The target is a bacterial bifunctional deaminase-reductase C-terminal domain-containing protein from unclassified Thermoplasmatales, possibly just one domain of it.

Target sequence: MPSRPYIIINVAQSLNGMIAGSMGSRVSISCEEDLKRVDGIRRSVDAILVGANTVINDNPSLTIRGKTGQGPLRIVLDNLLRIPDGSKILDGNVETIIFTSRKDRIIPNARMVVLDEADLQMSNVMEQIYGMGVRRILVEGGRTVINELLTTGLCDEFYVYEGNIIIHDGLPLFQPNKDLRDIVIRKTIIGNGVLYRLDCDKIKGE

Starting nanobody, numbered sequentially along the chain: DVQLVESGGGLVQPGGSLRLSCAASESIFSGFVIAWYRQGPGEQRELVAVIFGSGNTSYADSVKGRFTISRDNAKNMVYLLMSNLRPEDTAVYYCNRLSRNPWGQGTQVTVSS

Predicted starting complex, target first:
Amino acid sequence: MPSRPYIIINVAQSLNGMIAGSMGSRVSISCEEDLKRVDGIRRSVDAILVGANTVINDNPSLTIRGKTGQGPLRIVLDNLLRIPDGSKILDGNVETIIFTSRKDRIIPNARMVVLDEADLQMSNVMEQIYGMGVRRILVEGGRTVINELLTTGLCDEFYVYEGNIIIHDGLPLFQPNKDLRDIVIRKTIIGNGVLYRLDCDKIKGE
Amino acid sequence: DVQLVESGGGLVQPGGSLRLSCAASESIFSGFVIAWYRQGPGEQRELVAVIFGSGNTSYADSVKGRFTISRDNAKNMVYLLMSNLRPEDTAVYYCNRLSRNPWGQGTQVTVSS
């Protein structure tokens, strides 16, 4: 029995499968109804986890909308410690933890968990998060973190919101090396887009 | 940084109840993740209960259903209500921001007939 939290993956993509715009720029994909859905998930979990590129490109607060100073534990995977000092996730309003292999920089308003690079593998990170008392975790991106979770089988629920936008020259969510079929378990219209629940087992492998 | 001070420990009989208190020194309390830990004689410190900035809570399996963590943000307090206490609950109890140095002095709980 692995000691890990229950893992919910949620990400928004464009109609053409992009999670970010040109050169990684932030593009608004979710509609208001989808943002309310995401707020609901955020209230249900103990922690939210993102990778460094999501922080750099999107500068998210990872809090519950309309509730200053309230939200789940914020966790960043930042192996090379690249996130800017001014990132919203470092505002001190909600607890923030950074997993990294670097110790050559002091990050205010965050607690650093410094591990050897070999120990930054996702299964070990999730076991350490479980040891902090986290039992339900939301992963909101980015592509590298999501792909690592999927290939290691660390996925219990997987949601993709397909927004009503086509993004030019963006960053794709999926780059499989073979065709994958019968992935979608459920489709739900939300606002002007579609929410997909994907089968974690069938998407695994890339 | 925020200072946390534990109190409320004591000697209780098996089956008894006790409420531990964790007093915080500053008013920016609502976003913090506060946890209770305990350390028995010759043992490693272990997580007992957590209250997250969202208000969600989690518990070690050994104390589920017997212990309740809560917070009062207006008073900068976190509590651990311990019910149906057992001899194996005997330990020094600490509150902390997710294993952040330095640790407080703790408060001794002794469950003995």

Every structure and binding outcome here is computed rather than measured.

Our model suggests that p.Gly53Thr with p.Ser99Ala greatly hinders recognition of the target, so the starting design remains the baseline. In CDR2, Gly53 only grazes target Gln70 and Gly71. Threonine adds a hydrogen bond to the Gly71 backbone, but neighboring Ser54 loses its own, so one bond simply replaces another. CDR3 position 99 hardly reaches target Arg111 either way, and the contacts leave the size of the drop unexplained.

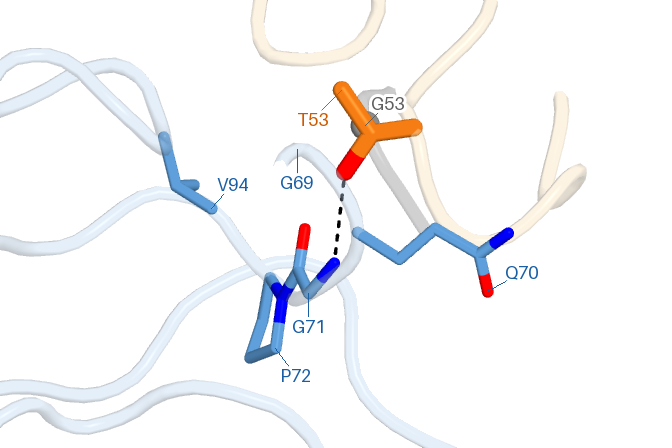
Position 53 in p.Gly53Thr beside target Gln70, Gly71 and Pro72, with the old side chain gray, the new one orange and target residues blue. The close-ups each come from a single predicted structure, whose polar contacts are dashed; the text goes by what most predictions agree on, which may be fewer bonds.

For p.Phe52Tyr with p.Tyr59Asn, both in CDR2, predicted affinity is sharply down, and the pair is dropped. Phe52 normally nestles against target Asp46, Leu73, Gly133 and Val134, while Tyr59 just brushes Arg135. The variant cannot be placed reliably on the target. Tyrosine's hydroxyl may be hard to fit into that partly hydrophobic site, though the change at 59 could also contribute.

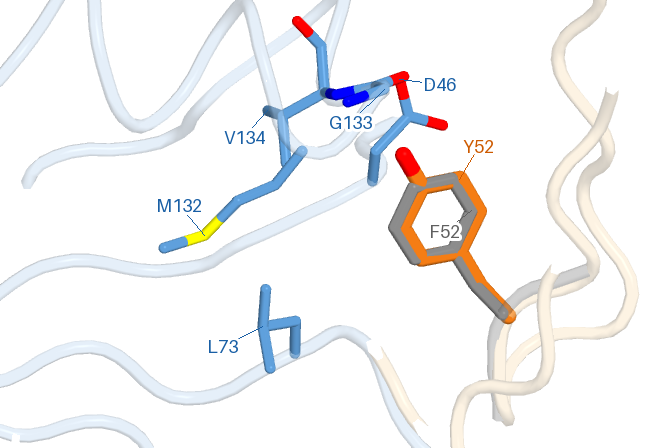
The p.Phe52Tyr variant laid onto the earlier design's pose, near target Asp46, Leu73, Gly133 and Val134.

The next trial combines p.Phe32Asn and p.Arg97Gly, and predicted binding is far weaker than the baseline's. Arg97 in CDR3 forms a salt bridge with target Glu95, which Phe32 in CDR1 only skims. No trustworthy complex emerges, and neither mutation is kept. Glycine removes the positive charge and loosens the backbone, making it the likelier cause.

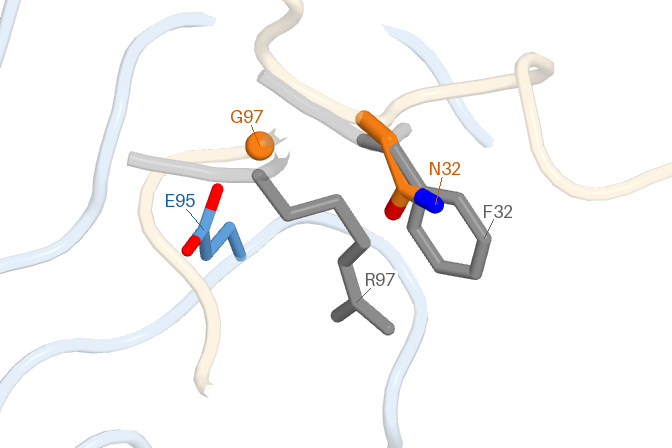
The p.Arg97Gly and p.Phe32Asn sites with target Glu95.

For p.Phe32Thr with p.Gly53Phe, the model expects binding to rise, and this becomes the baseline. Thr32 stays at the fringe of target Glu95, but the new ring at 53 lies against target Ile64, Gln70, Gly71 and Pro72. Binder Asn56 gains hydrogen bonds to target Asp46 and the Ser44 backbone, and Ser58 settles against Arg135. The added contacts seem to outweigh three lost hydrogen bonds, from binder Ser30, Gly31 and Ser54 to the backbones of target Gly69, Glu95 and Gly71, respectively.

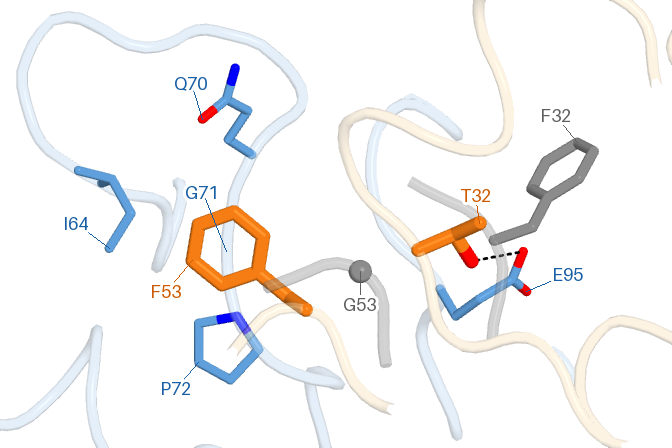
The p.Gly53Phe and p.Phe32Thr sites with target Ile64, Gln70, Gly71, Pro72 and Glu95.

The model suggests that p.Phe52Leu with p.Phe53Val severely impairs recognition, so both phenylalanines stay. In the baseline, one ring covers target Asp46, Gly133 and Val134, and the other covers Ile64 and the Gln70 to Pro72 stretch. The variant has no dependable binding geometry. Leucine and valine are still hydrophobic, so shape probably matters here, though the two effects cannot be separated.

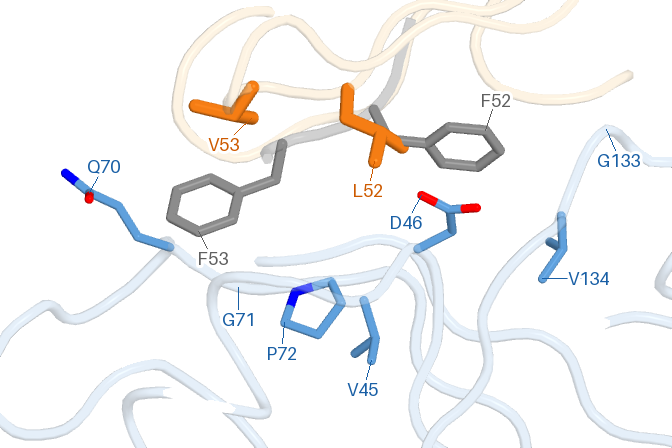
The p.Phe52Leu and p.Phe53Val variant laid onto the earlier design's pose, near target Asp46, Gly71, Pro72 and Val134.

With p.Ser54Asn and p.Arg100Gly, predicted affinity is up, and both are carried forward. Ser54 sits loosely beside target residues 43 to 46, whereas the longer asparagine hydrogen-bonds to the backbones of Arg43 and Val45, where a helix gives way to a loop. Binder Val33 gains a backbone hydrogen bond to target Glu95, Phe53 trades Gln70 for Arg43, and Leu98 leaves Leu73. Gly100 has no lasting contact, so the CDR3 salt bridge from Arg100 to target Glu95 appears dispensable here, with Arg97 still present.

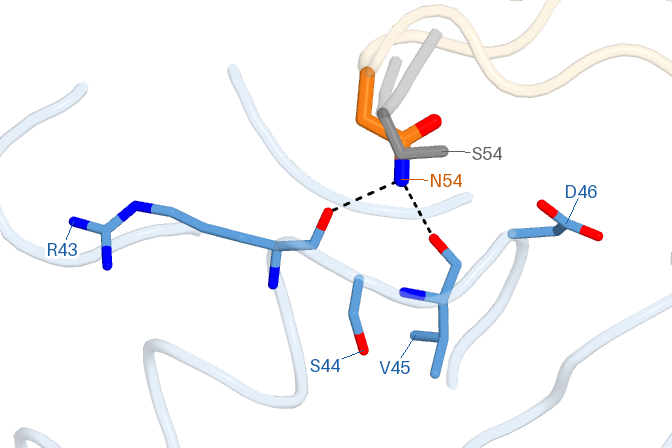
The p.Ser54Asn site with target Arg43, Ser44, Val45 and Asp46.

The variant carrying p.Ser58Gln and p.Leu98Thr is predicted to bind far more weakly than the baseline and is set aside. Binder Ser58 hydrogen-bonds to the target Gly133 backbone and rests against Gly133 and Arg135. Leu98 contacts target Met132 and makes a backbone hydrogen bond to Arg111. With no reliable model of the new complex, I can only infer that glutamine is too long, that threonine offers methionine too little hydrophobic surface, or both.

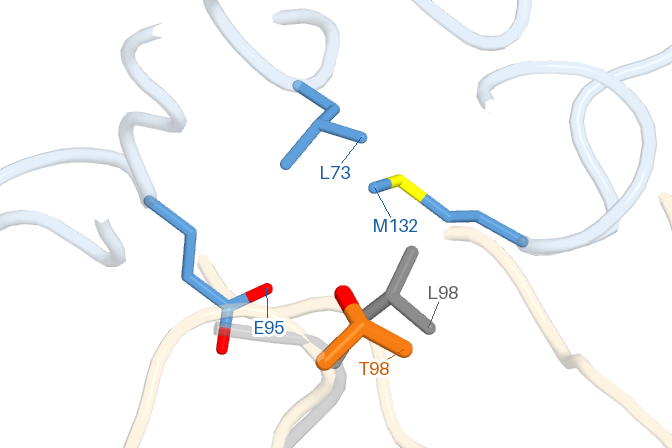
The p.Leu98Thr site in the variant laid onto the earlier design's pose, near target Leu73, Glu95 and Met132.

For p.Phe53Ser with p.Ser99Leu, binding is expected to rise, giving a new baseline. Position 53 swaps ring contacts with target Arg43, Gly71 and Pro72 for a hydrogen bond to the Gly71 backbone. Position 99 makes the opposite trade, giving up a hydrogen bond to target Glu95 to lie against Ile97, Arg111 and Met132. Leucine plausibly suits that patch, since even arginine has a greasy stem.

Binder Gly31 also gains backbone hydrogen bonds with target Gly69 and Glu95, and Val33 reaches Leu73. In exchange, binder Asn54 and Asn56 lose their bonds to target Arg43 and Ser44, and Ser58 packs less closely on Gly133. The gain belongs to the pair, but position 53 evidently does not need a ring.

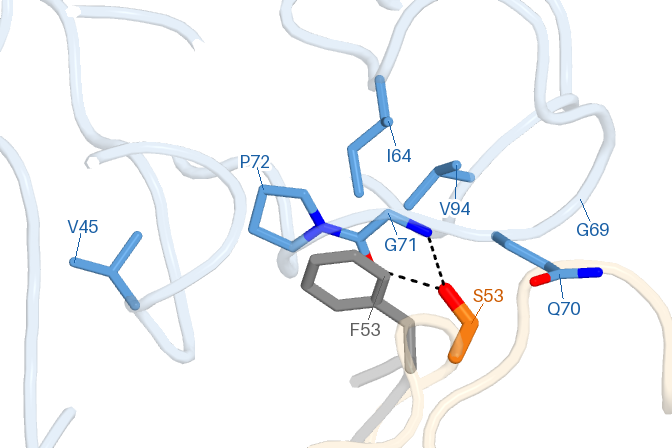
The p.Phe53Ser site with target Gly69, Gln70, Gly71 and Pro72.

Our model suggests that p.Ser58Asn with p.Asn101Gly leaves recognition essentially unchanged, so the baseline stands. Asn58 keeps the hydrogen bond to the target Gly133 backbone, adds one to Asp46 and leans on Arg135, while binder Val50 picks up Gly133. CDR3 position 101 makes no consistent contact in either form. A short amide appears tolerated at 58, but the extra contacts bring no clear benefit.

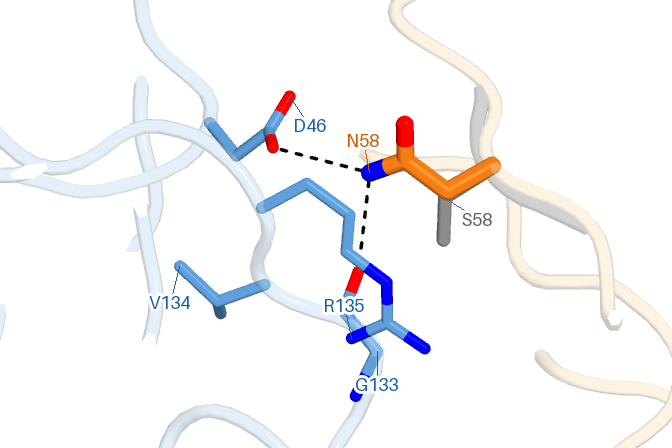
The p.Ser58Asn site with target Asp46, Gly133, Val134 and Arg135.

For p.Ile28Thr with p.Ile34Leu, predicted affinity is about flat, and neither is adopted. These CDR1 positions have no persistent contact with the target before or after, which fits the result. Binder Arg97 stops packing against target Arg111, with little apparent consequence.

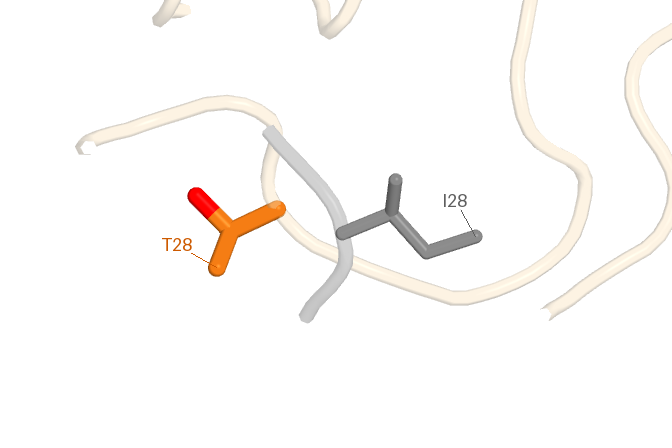
The p.Ile28Thr site, with no target residue close enough to draw.

In the trial of p.Arg97Tyr with p.Leu98Ile, modelled binding is much weaker than the baseline's, and both are discarded. Binder Arg97 pairs with target Glu95 while lying against the like-charged Arg111, and Leu98 contacts Met132. The variant finds no convincing placement. Tyrosine would remove any repulsion from Arg111 but also the salt bridge, which may matter more. Isoleucine's branch near the backbone could also disturb the fit to Met132.

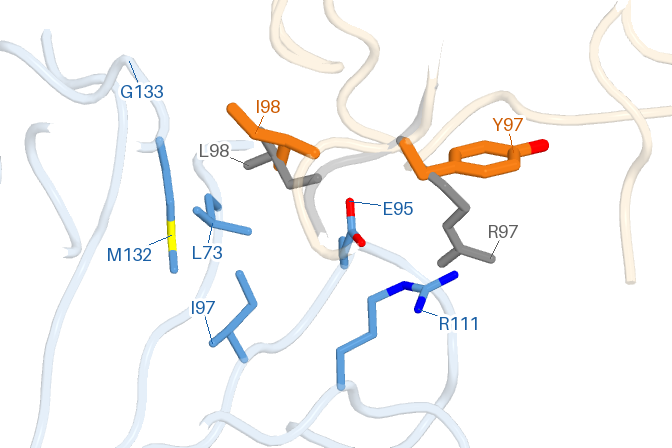
The p.Leu98Ile and p.Arg97Tyr variant laid onto the earlier design's pose, near target Glu95, Arg111 and Met132.

For p.Gly31Tyr with p.Asn54Thr, the model expects binding to fall, so the baseline is retained. Tyr31 rests on target Gly69 but loses glycine's backbone hydrogen bonds with Gly69 and Glu95. Thr54 touches target Gly71 and Pro72 without asparagine's bonds to Val45 and Gly71. Binder Val33 and Phe52 also lose target Leu73, and Asn56 loses its bond to Asp46. Surface contact seems a poor substitute for this hydrogen-bond network.

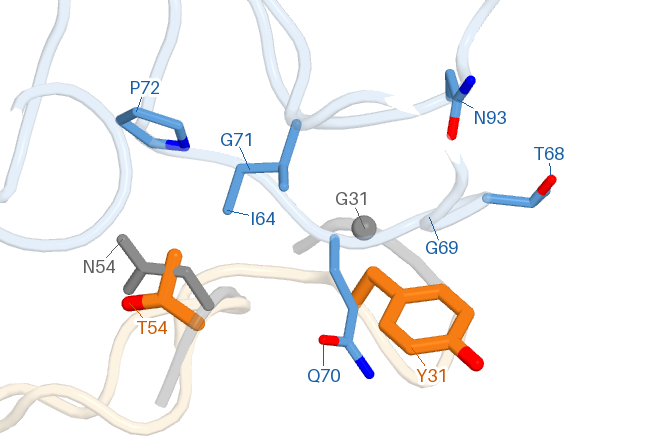
The p.Asn54Thr and p.Gly31Tyr sites with target Gly69, Gln70, Gly71 and Pro72.

The model suggests that p.Gly31Tyr with p.Asn56Tyr greatly hinders recognition, and the pair is not kept. Besides replacing Gly31, this removes the CDR2 amide that hydrogen-bonds to target Asp46 and the Val45 backbone. The complex can no longer be modelled with confidence. Since Tyr31 still gives a defined complex alongside Thr54, a bulky ring at 56 may be the more disruptive partner.

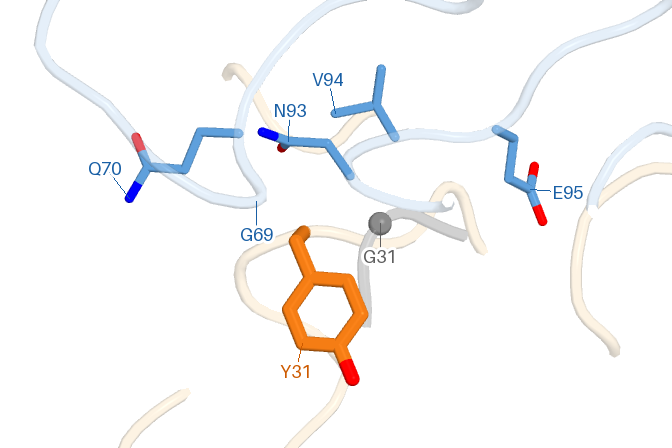
The p.Gly31Tyr site with target Gly69, Asn93, Val94 and Glu95.

With p.Gly31Thr and p.Arg97Pro, predicted affinity is steeply down, leaving the baseline in place. No credible bound arrangement is found. Threonine may crowd the close approach that lets Gly31 bond with the backbones of target Gly69 and Glu95. Proline cannot replace Arg97's salt bridge to Glu95, and it constrains the base of CDR3. Either could account for the loss.

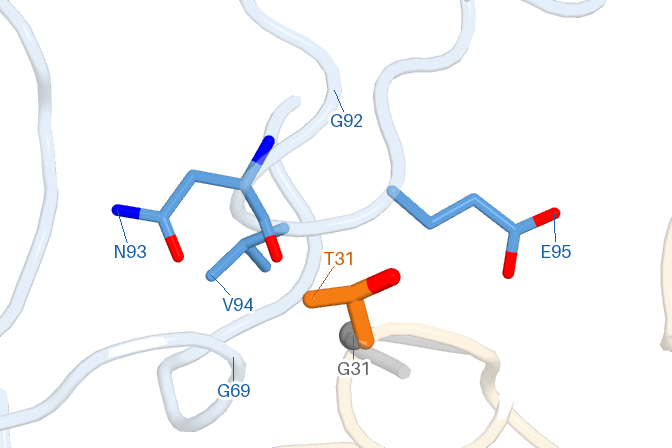
The p.Gly31Thr site in the variant laid onto the earlier design's pose, near target Gly69, Val94 and Glu95.

The p.Val33Thr and p.Ser58Glu variant is predicted to bind far more weakly than the baseline and is also left behind. Val33 in CDR1 sits against target Leu73 and hydrogen-bonds to Glu95 through its backbone, while Ser58 bonds to the Gly133 backbone. The variant's position on the target is unresolved. Threonine would put a hydroxyl against leucine, and glutamate a long, negative side chain near target Asp46, so both are plausible causes.

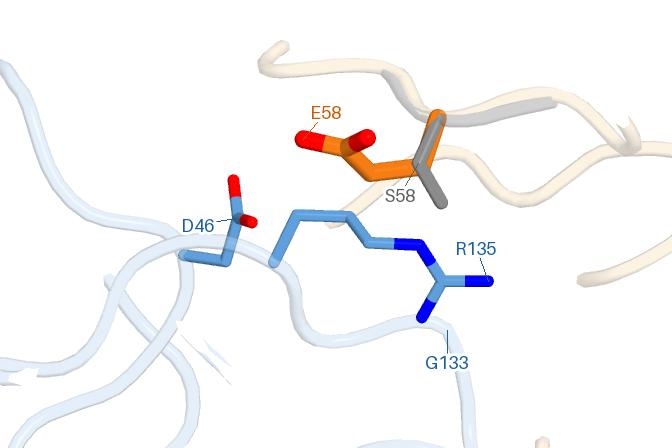
The p.Ser58Glu site in the variant laid onto the earlier design's pose, near target Asp46, Gly133 and Arg135.

The best design overall is the baseline reached with p.Phe53Ser and p.Ser99Leu. Relative to the start it carries p.Phe32Thr, p.Gly53Ser, p.Ser54Asn, p.Ser99Leu and p.Arg100Gly, and it is predicted to bind far better, with a confidently modelled interface.

Final sequence: DVQLVESGGGLVQPGGSLRLSCAASESIFSGTVIAWYRQGPGEQRELVAVIFSNGNTSYADSVKGRFTISRDNAKNMVYLLMSNLRPEDTAVYYCNRLLGNPWGQGTQVTVSS

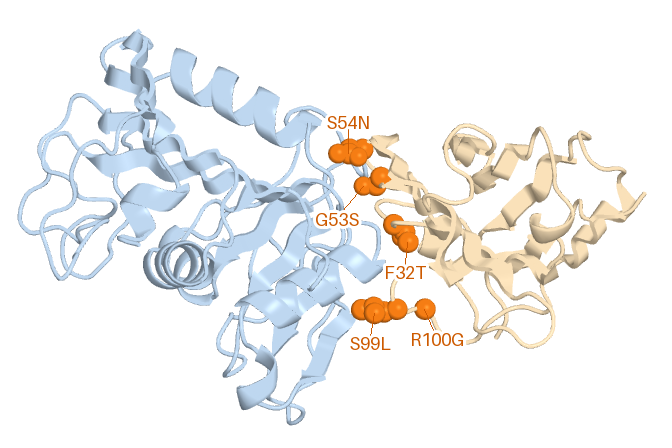
The whole final complex, with the target pale blue, the binder pale orange and side chains that differ from the start as orange spheres.

For this target, the predictions favor a binder that hydrogen-bonds to exposed loop backbone. That means glycine at binder position 31 for target Gly69 and Glu95, serine at 53 for Gly71, asparagine at 54 and 56 for Val45, Gly71 and Asp46, and serine or asparagine at 58 for Gly133. They also favor hydrophobic side chains alongside those bonds: binder Val33 and Phe52 around target Leu73, with Phe52 extending to Val134, and Leu98, Leu99 and framework Leu47 around target Met132. Binder Arg97 supplies the positive charge for target Glu95, while positions 28, 34, 100 and 101 look more forgiving.

The predictions argue against replacing Gly31, Phe52 or Arg97, against β-branched residues at 53, 54 or 98, and against a polar residue at 33, a ring at 56 or a long side chain at 58. Every trial changes two residues at once, so these cautions are inferences from pairs.